# Mutations in a minibinder against a synaptotagmin-4-like protein

The target was a synaptotagmin-4-like protein from Plakobranchidae.

Target sequence: MGVVEEKISEMRRMEETQNRPREKKTDLGHLQVDLLLDSRQHKLNVGVAQARGLPSQHLTGAPDPYVRITIWQFGQVVNQFQTVVKKNTTAPVYDETFDAQVNVKTKALSHTRIVFSVHDRDRLRGDPLLGLVLMGLGATEDSVIEHWDETMVGNGRRVCRWHYIMEKGETQDA

Starting minibinder sequence: QRRSMEDMTKEELEELLRELEEQAEAVKRKIAEGGGPDSEADKRLYYALRQQILEARIALVYRDQ

A model of the two together, with the target as the first chain:
Amino acid sequence: MGVVEEKISEMRRMEETQNRPREKKTDLGHLQVDLLLDSRQHKLNVGVAQARGLPSQHLTGAPDPYVRITIWQFGQVVNQFQTVVKKNTTAPVYDETFDAQVNVKTKALSHTRIVFSVHDRDRLRGDPLLGLVLMGLGATEDSVIEHWDETMVGNGRRVCRWHYIMEKGETQDA
Amino acid sequence: QRRSMEDMTKEELEELLRELEEQAEAVKRKIAEGGGPDSEADKRLYYALRQQILEARIALVYRDQ
Repeated sequence: MGVVEEKISEMRRMEETQNRPREKKTDLGHLQVDLLLDSRQHKLNVGVAQARGLPSQHLTGAPDPYVRITIWQFGQVVNQFQTVVKKNTTAPVYDETFDAQVNVKTKALSHTRIVFSVHDRDRLRGDPLLGLVLMGLGATEDSVIEHWDETMVGNGRRVCRWHYIMEKGETQDA
Repeated sequence: QRRSMEDMTKEELEELLRELEEQAEAVKRKIAEGGGPDSEADKRLYYALRQQILEARIALVYRDQ
């Protein structure tokens, strides 16, 4: 009966992607990420350390999560990365970093968006989105706004923070 | 007459930043007190102010490099 429970989980995921108040909905967990801006090398180092509290999507109670990172500047994708897949866990540890070549002019940095998309590897169902963390341009959560701002003025210092994983907005797709 | 942040002195940038932060905090409080008919305009203003604040902070940090 795994198919029936997967169908129910898919229906719940679809229902949860509607734009509802987050503090009153199912907790989607947290993601720990870090950033280091090396403006002299035109490089943004993006780290994905771990997640915790991810929602269960299987009969056995745990997804096979991975994180996709998409970096936009001026509405164009400039980099894309993906972590390895961790199996059967709601608290994956990745400890992965990625170097992104980015435009470091002031206007380019203020028009930069990063989307961390957390997916459950499920080739039968198209790797459902468990949630996302949106940083930089368009961000509305204080923790991510402060993290981005600290990174931009951090003078090469690595800044690492935990963030709530949020439901997909109407315009964001992983 | 609008000046580029790149042309401002450190003191001018610090004053601009204080003014922007005060305005952003005031708009944030207005949004939090409830959505009046101008709620979407206030949100747009808030994020525009946040973007200017970020640009001013970047300008302050990198002027000495």

All structures and outcomes described here were computed predictions rather than measurements.

Round 1. L54→S with I58→F was predicted to be a large loss for binding relative to the starting design. On the binder's second helix, L54 had rested against target S110, D149 and M152, and I58 against target T106, L109 and M152. The variant could not be placed reliably. Serine may have removed useful nonpolar surface and phenylalanine may have crowded its neighbours, but this round did not separate the two.

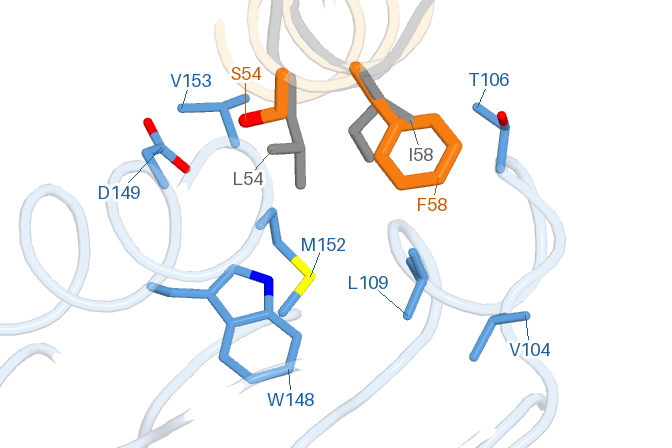
L54→S and I58→F laid onto the earlier pose near target T106, L109, D149 and M152, with old side chains gray, new ones orange and target residues blue. Each close-up shows one of several predicted models, with close polar atoms joined by dashes; the text goes by what most predictions agree on, which may be fewer bonds.

Round 2. K28→R was expected to leave the strength of the complex about unchanged. K28, on the binder's first helix, had formed a salt bridge with target D142. Arginine kept the positive charge but made no lasting contact, and the pose shifted, suggesting that this bridge was dispensable. The starting design remained the current lead.

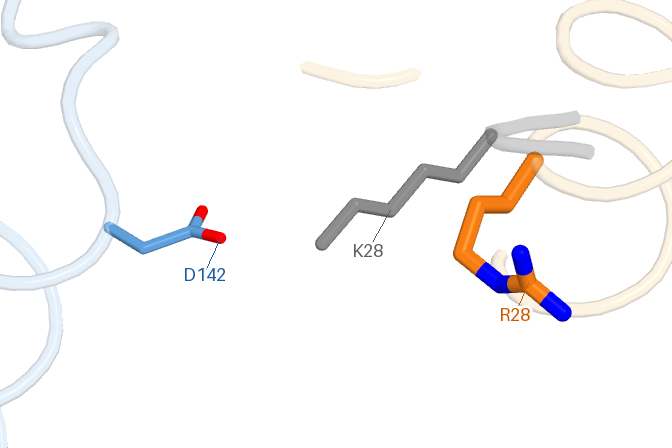
K28→R beside target D142.

Round 3. In simulations, the Y47→I variant was predicted to bind far more favorably than the current lead. On the second helix, tyrosine had touched target T140, whereas isoleucine lay against both G138 and T140 of that loop. The pose shifted, bringing binder Q51 against target L137 and breaking the hydrogen bond from binder Y62 to the backbone of target M152. The smaller, branched side chain probably let the helix settle better against the loop. Y47→I was carried forward.

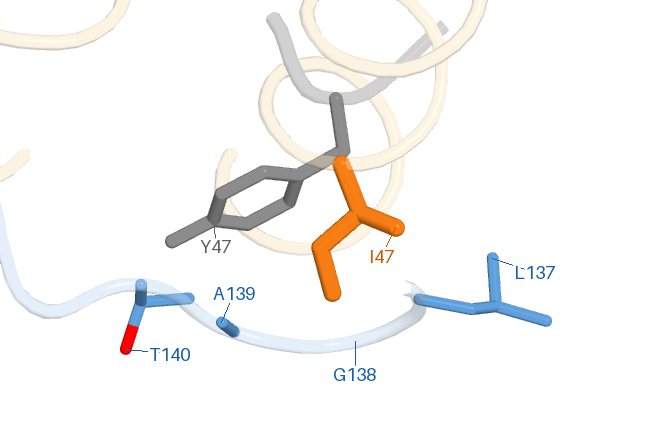
Y47→I beside target L137, G138, A139 and T140.

Round 4. R57→N with V61→I was a large predicted loss for binding. Binder R57 had formed a salt bridge with target D149, and both original residues had touched target V153. No dependable pose emerged for the variant. Asparagine is short and neutral, so losing the bridge was a plausible cause, although the extra bulk at position 61 could also have contributed.

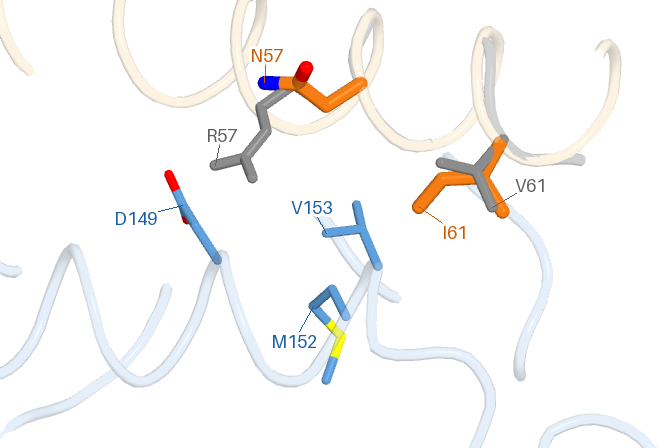
R57→N and V61→I laid onto the earlier pose near target D149, M152 and V153.

Round 5. Q51→M with L54→I was expected to weaken the complex greatly. Binder Q51 had hydrogen-bonded to target H111 and the S110 backbone while touching S110 and L137; methionine met only target I145. Isoleucine at binder position 54 retained target D149 but lost S110 and M152. As the pose shifted, binder Y62 gained contacts, while K28, I47 and E55 parted from target D142, G138 and T106, respectively. Either the missing polar group at 51 or the altered branching at 54 may have unseated the helix.

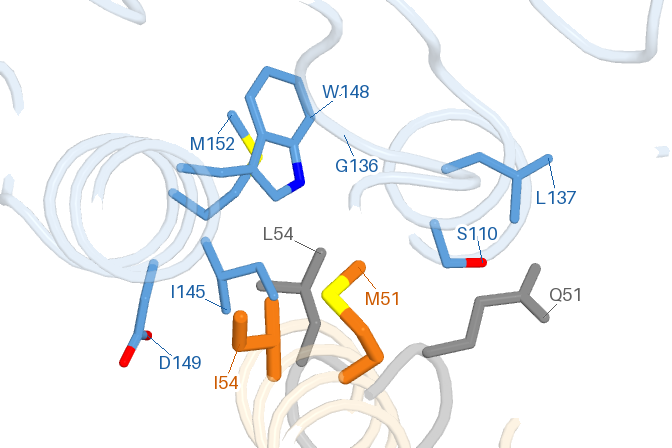
Q51→M and L54→I among target S110, L137, I145, D149 and M152.

Round 6. The R50→W variant was predicted to bind far less favorably than the current lead. Binder R50 had leaned on target I145 and formed a salt bridge with D149, a combination suited to arginine's long stem and charged tip. With tryptophan, the binder's placement became uncertain. The rigid, neutral ring could not replace the charge and may also have been too broad for the site.

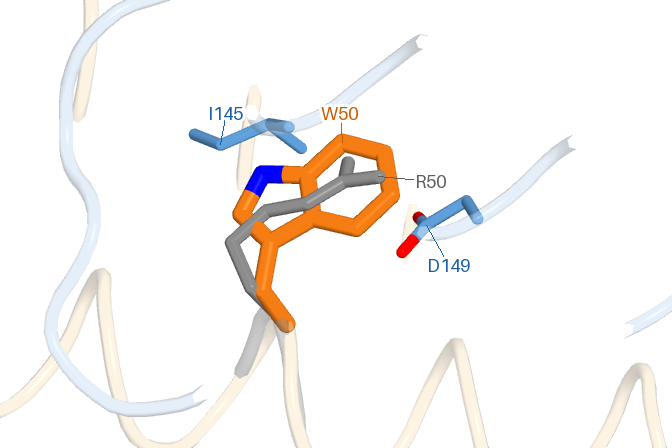
R50→W laid onto the earlier pose near target I145 and D149.

Round 7. I31→L with V61→K was a predicted gain for binding. Position 31, on the binder's first helix, had no persistent target contact before or after. Lysine at 61 preserved valine's contact with target V153 and added a hydrogen bond to the backbone of G154, although binder I58 lost touch with target M152. The longer reach to that loop may have helped, but an indirect effect of L31 could not be excluded. Both mutations were carried forward.

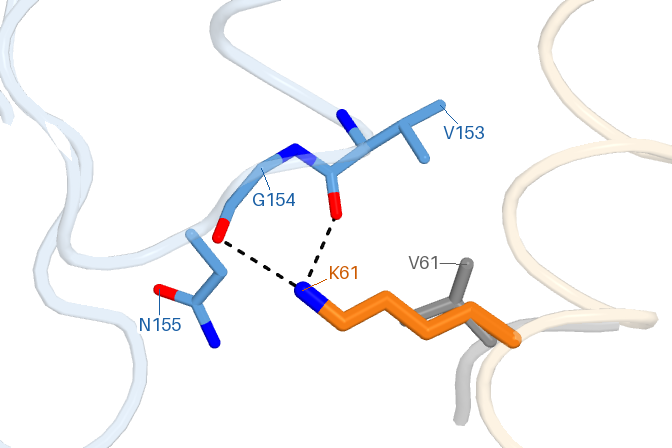
V61→K beside target V153, G154 and N155.

Round 8. R50→E with Q51→K was expected to weaken the complex severely. Binder R50 had paired with target D149, while Q51 had hydrogen-bonded to target H111 and the S110 backbone. The variant gave no trustworthy pose. Placing glutamate opposite an aspartate probably turned attraction into repulsion, though the lysine's share of the loss was unknown.

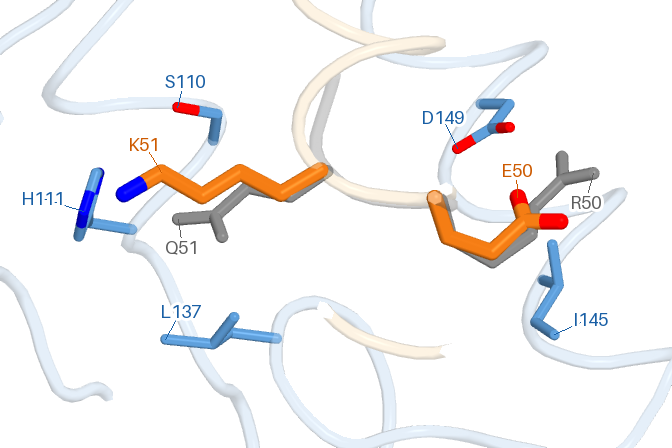
R50→E and Q51→K laid onto the earlier pose near target S110, H111, L137, I145 and D149.

Round 9. The variant with Q51→R and A59→L was predicted to bind more favorably than the current lead. Binder R51 gave up glutamine's hydrogen bonds and lay against target S110, H111 and L137, despite the nearby positive charge of target K107. Binder L59 reached target T106, where alanine had made no stable contact. Added packing may have outweighed the polar costs, but neither mutation was tested alone. Both were carried forward.

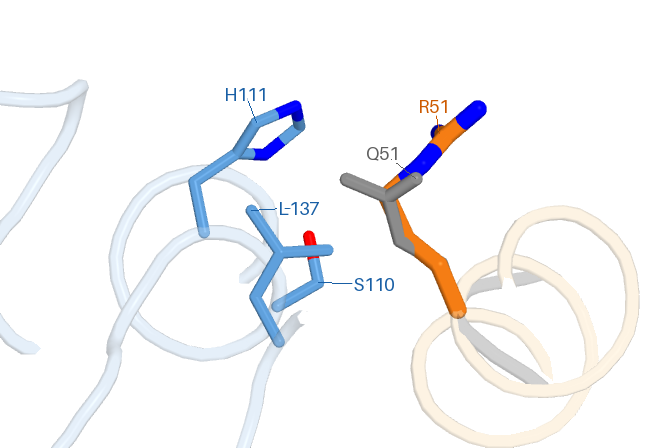
Q51→R beside target S110, H111 and L137.

Round 10. A32→D with I58→L was predicted to be roughly binding-neutral. Neither residue at binder position 32 engaged the target consistently. Leucine at 58 kept the contacts with target T106 and L109 and added M152 and V153, while binder K28 gained a hydrogen bond to the backbone of target T140. The contacts did not explain why these additions brought no benefit, and neither mutation was kept.

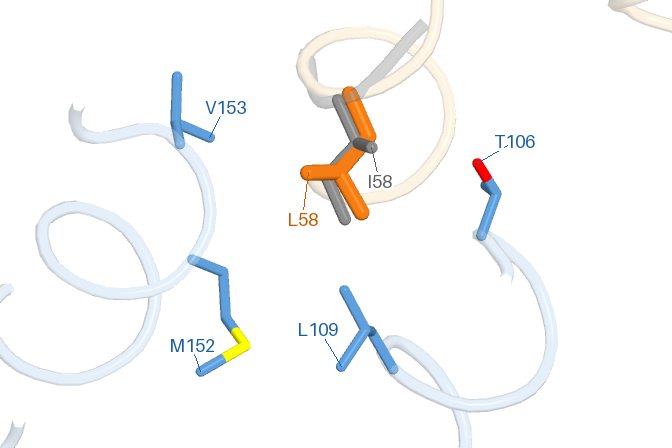
I58→L among target T106, L109, M152 and V153.

Round 11. K43→T with K61→A was expected to leave the complex about as stable as before. Binder K43 had rested on target T140, which threonine only grazed. Alanine at 61 still touched target V153 but lacked lysine's hydrogen bonds to the M152 and G154 backbone. Binder Y62 gained contact with target N155, while Y46 left target T140 and I145. The lysine's hydrogen bonds thus appeared nonessential, at least in this combination. The current lead stayed in place.

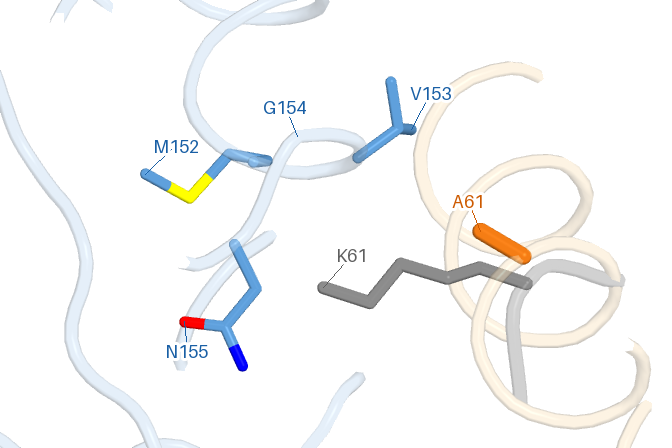
K61→A beside target M152, V153, G154 and N155.

Round 12. In simulations, the variant with I58→L alone was predicted to bind about as favorably as the current lead. Leucine again added target M152 and V153 to the contacts with T106 and L109, but binder L59 lost its hold on target T106. These changes may have offset each other. This largely nonpolar patch seemed to accept either isomer, and I58 was retained.

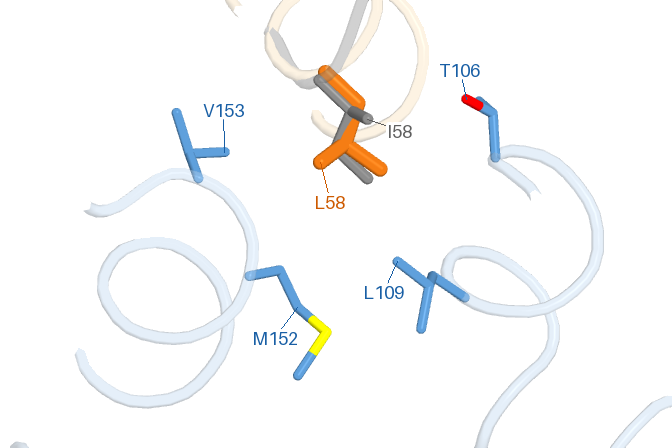
I58→L with target T106, L109, M152 and V153 around it.

Round 13. K43→Q with L54→R was a large computed loss for binding. Binder K43 had touched target T140, and L54 had sat against target D149 and M152. The variant's position on the target was unresolved. Since position 43 had tolerated threonine in round 11, suspicion fell mainly on putting a long, charged arginine in leucine's place, though glutamine could not be cleared.

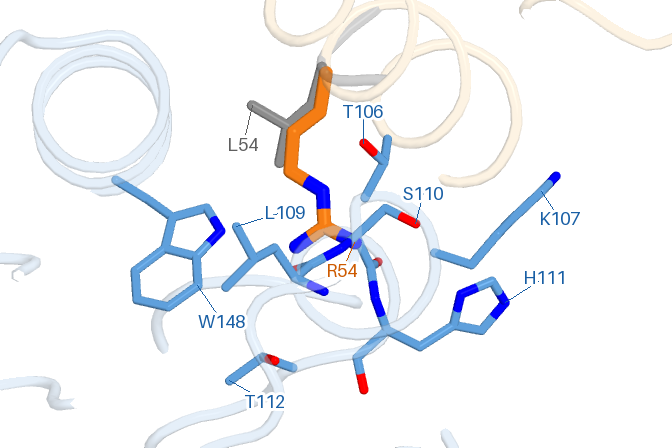
L54→R laid onto the earlier pose near target K107, L109, S110 and W148.

Round 14. I47→H with E55→G was expected to weaken the complex greatly. Binder I47 had fitted against target G138 and T140. Binder E55 had touched target T106, K107 and S110, with a salt bridge to K107 and a hydrogen bond to S110. No reliable arrangement was found for the variant. Glycine removes those side-chain interactions and tends to destabilize helices, while histidine, like tyrosine earlier, may have suited the target loop less well than isoleucine. Either could have driven the loss.

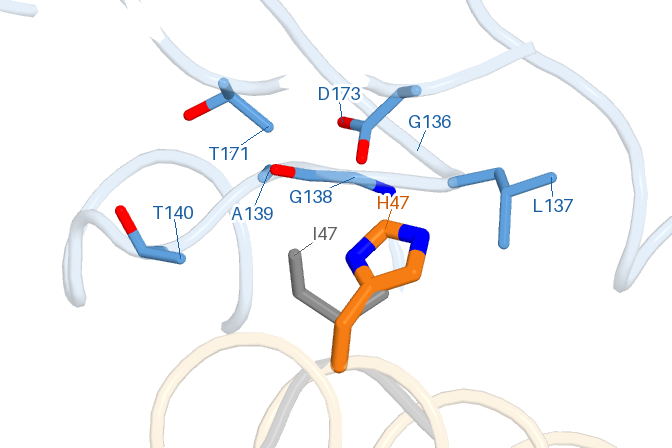
I47→H laid onto the earlier pose near target L137, G138, A139 and T140.

Round 15. The variant with K43→T and K61→M was computed to bind far less favorably than the current lead. The two lysines had contacted target T140 and the stretch from M152 to G154, respectively, and the new pose was too uncertain to interpret. Only position 61 differed from round 11, which implicated methionine in this background. Lost hydrogen bonds were an insufficient explanation, because alanine lacked them too. A long side chain without a polar tip may have fitted poorly here.

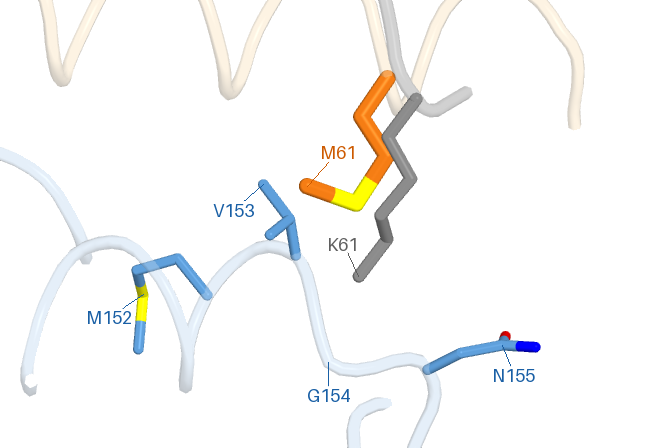
K61→M beside target M152, V153, G154 and N155.

Round 16. I58→T was predicted to be a large loss for binding. Isoleucine had nestled against target T106 and L109, and the threonine variant could not be positioned with confidence. Threonine is similarly branched but smaller and more polar, so it probably covered this patch less well than isoleucine or leucine.

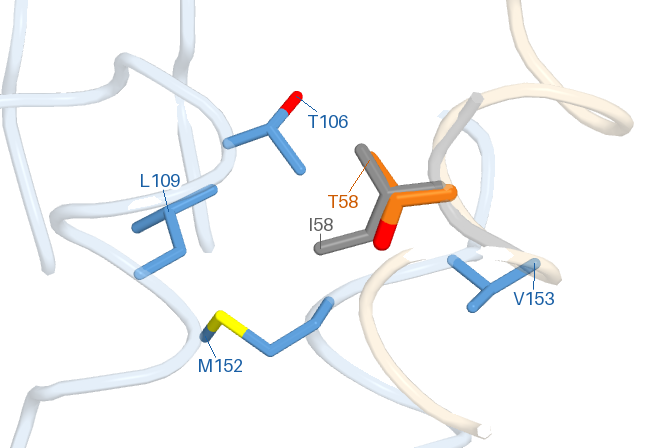
I58→T laid onto the earlier pose near target T106, L109, M152 and V153.

Round 17. I58→F was expected to weaken the complex sharply. Where isoleucine had fitted against target T106 and L109, phenylalanine yielded no convincing pose. Hydrophobicity alone was apparently insufficient, and the ring was probably too large or rigid. It may therefore also have contributed to the loss in round 1, although the effect of L54→S remained unknown.

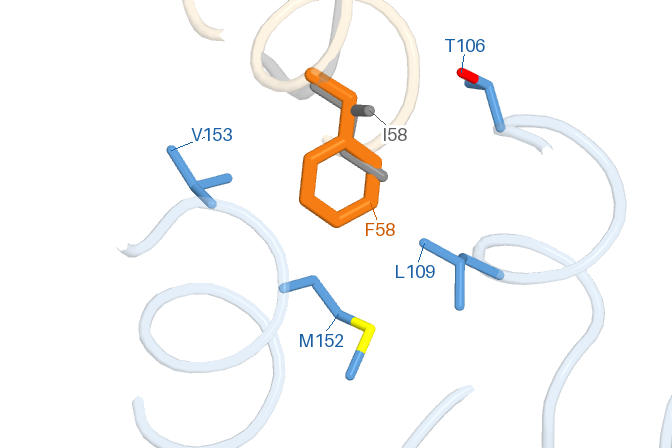
I58→F laid onto the earlier pose near target T106, L109, M152 and V153.

The best design overall came from round 9 and carried I31→L, Y47→I, Q51→R, A59→L and V61→K. Its interface was modelled with confidence, and it was predicted to bind far more favorably than the starting design.

Final sequence: QRRSMEDMTKEELEELLRELEEQAEAVKRKLAEGGGPDSEADKRLYIALRRQILEARILLKYRDQ

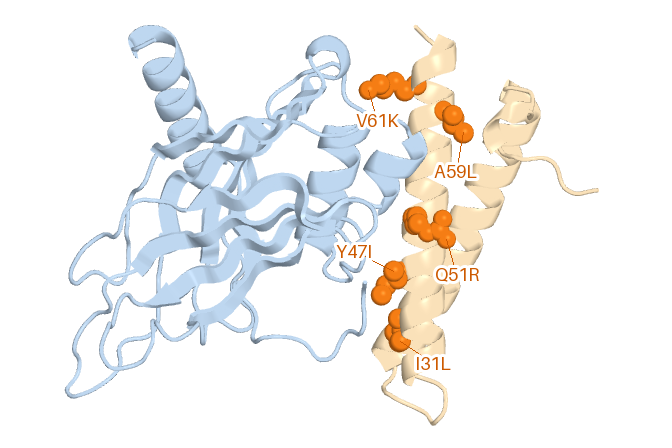
The whole final complex, with the target pale blue, the binder pale orange and side chains that differ from the start shown as orange spheres.

The predictions favored an interface carried by the binder's second helix, with medium-sized aliphatic side chains at positions 47, 54 and 58. Isoleucine at 47, against target G138 and T140, gave the only gain traced to a single mutation. Position 58 accepted isoleucine or leucine against target T106 and L109, but neither threonine nor phenylalanine. Leucine appeared preferable at 54, although every replacement there came with a second mutation.

Around these residues, the favored designs matched the target's charges, with binder R50 and R57 facing target D149, and binder E55 facing target K107. Of those three binder positions, only 50 was tested alone. Binder R51 with L59 added a predicted benefit as a pair, as did L31 with K61, while the salt bridge from binder K28 seemed less important. The predictions argued against rings at 47, 50 and 58, methionine at 61 (at least alongside T43), and variants that removed the charged partners of target D149 or K107. Side-chain size, shape and charge appeared to matter more than simply touching additional target residues.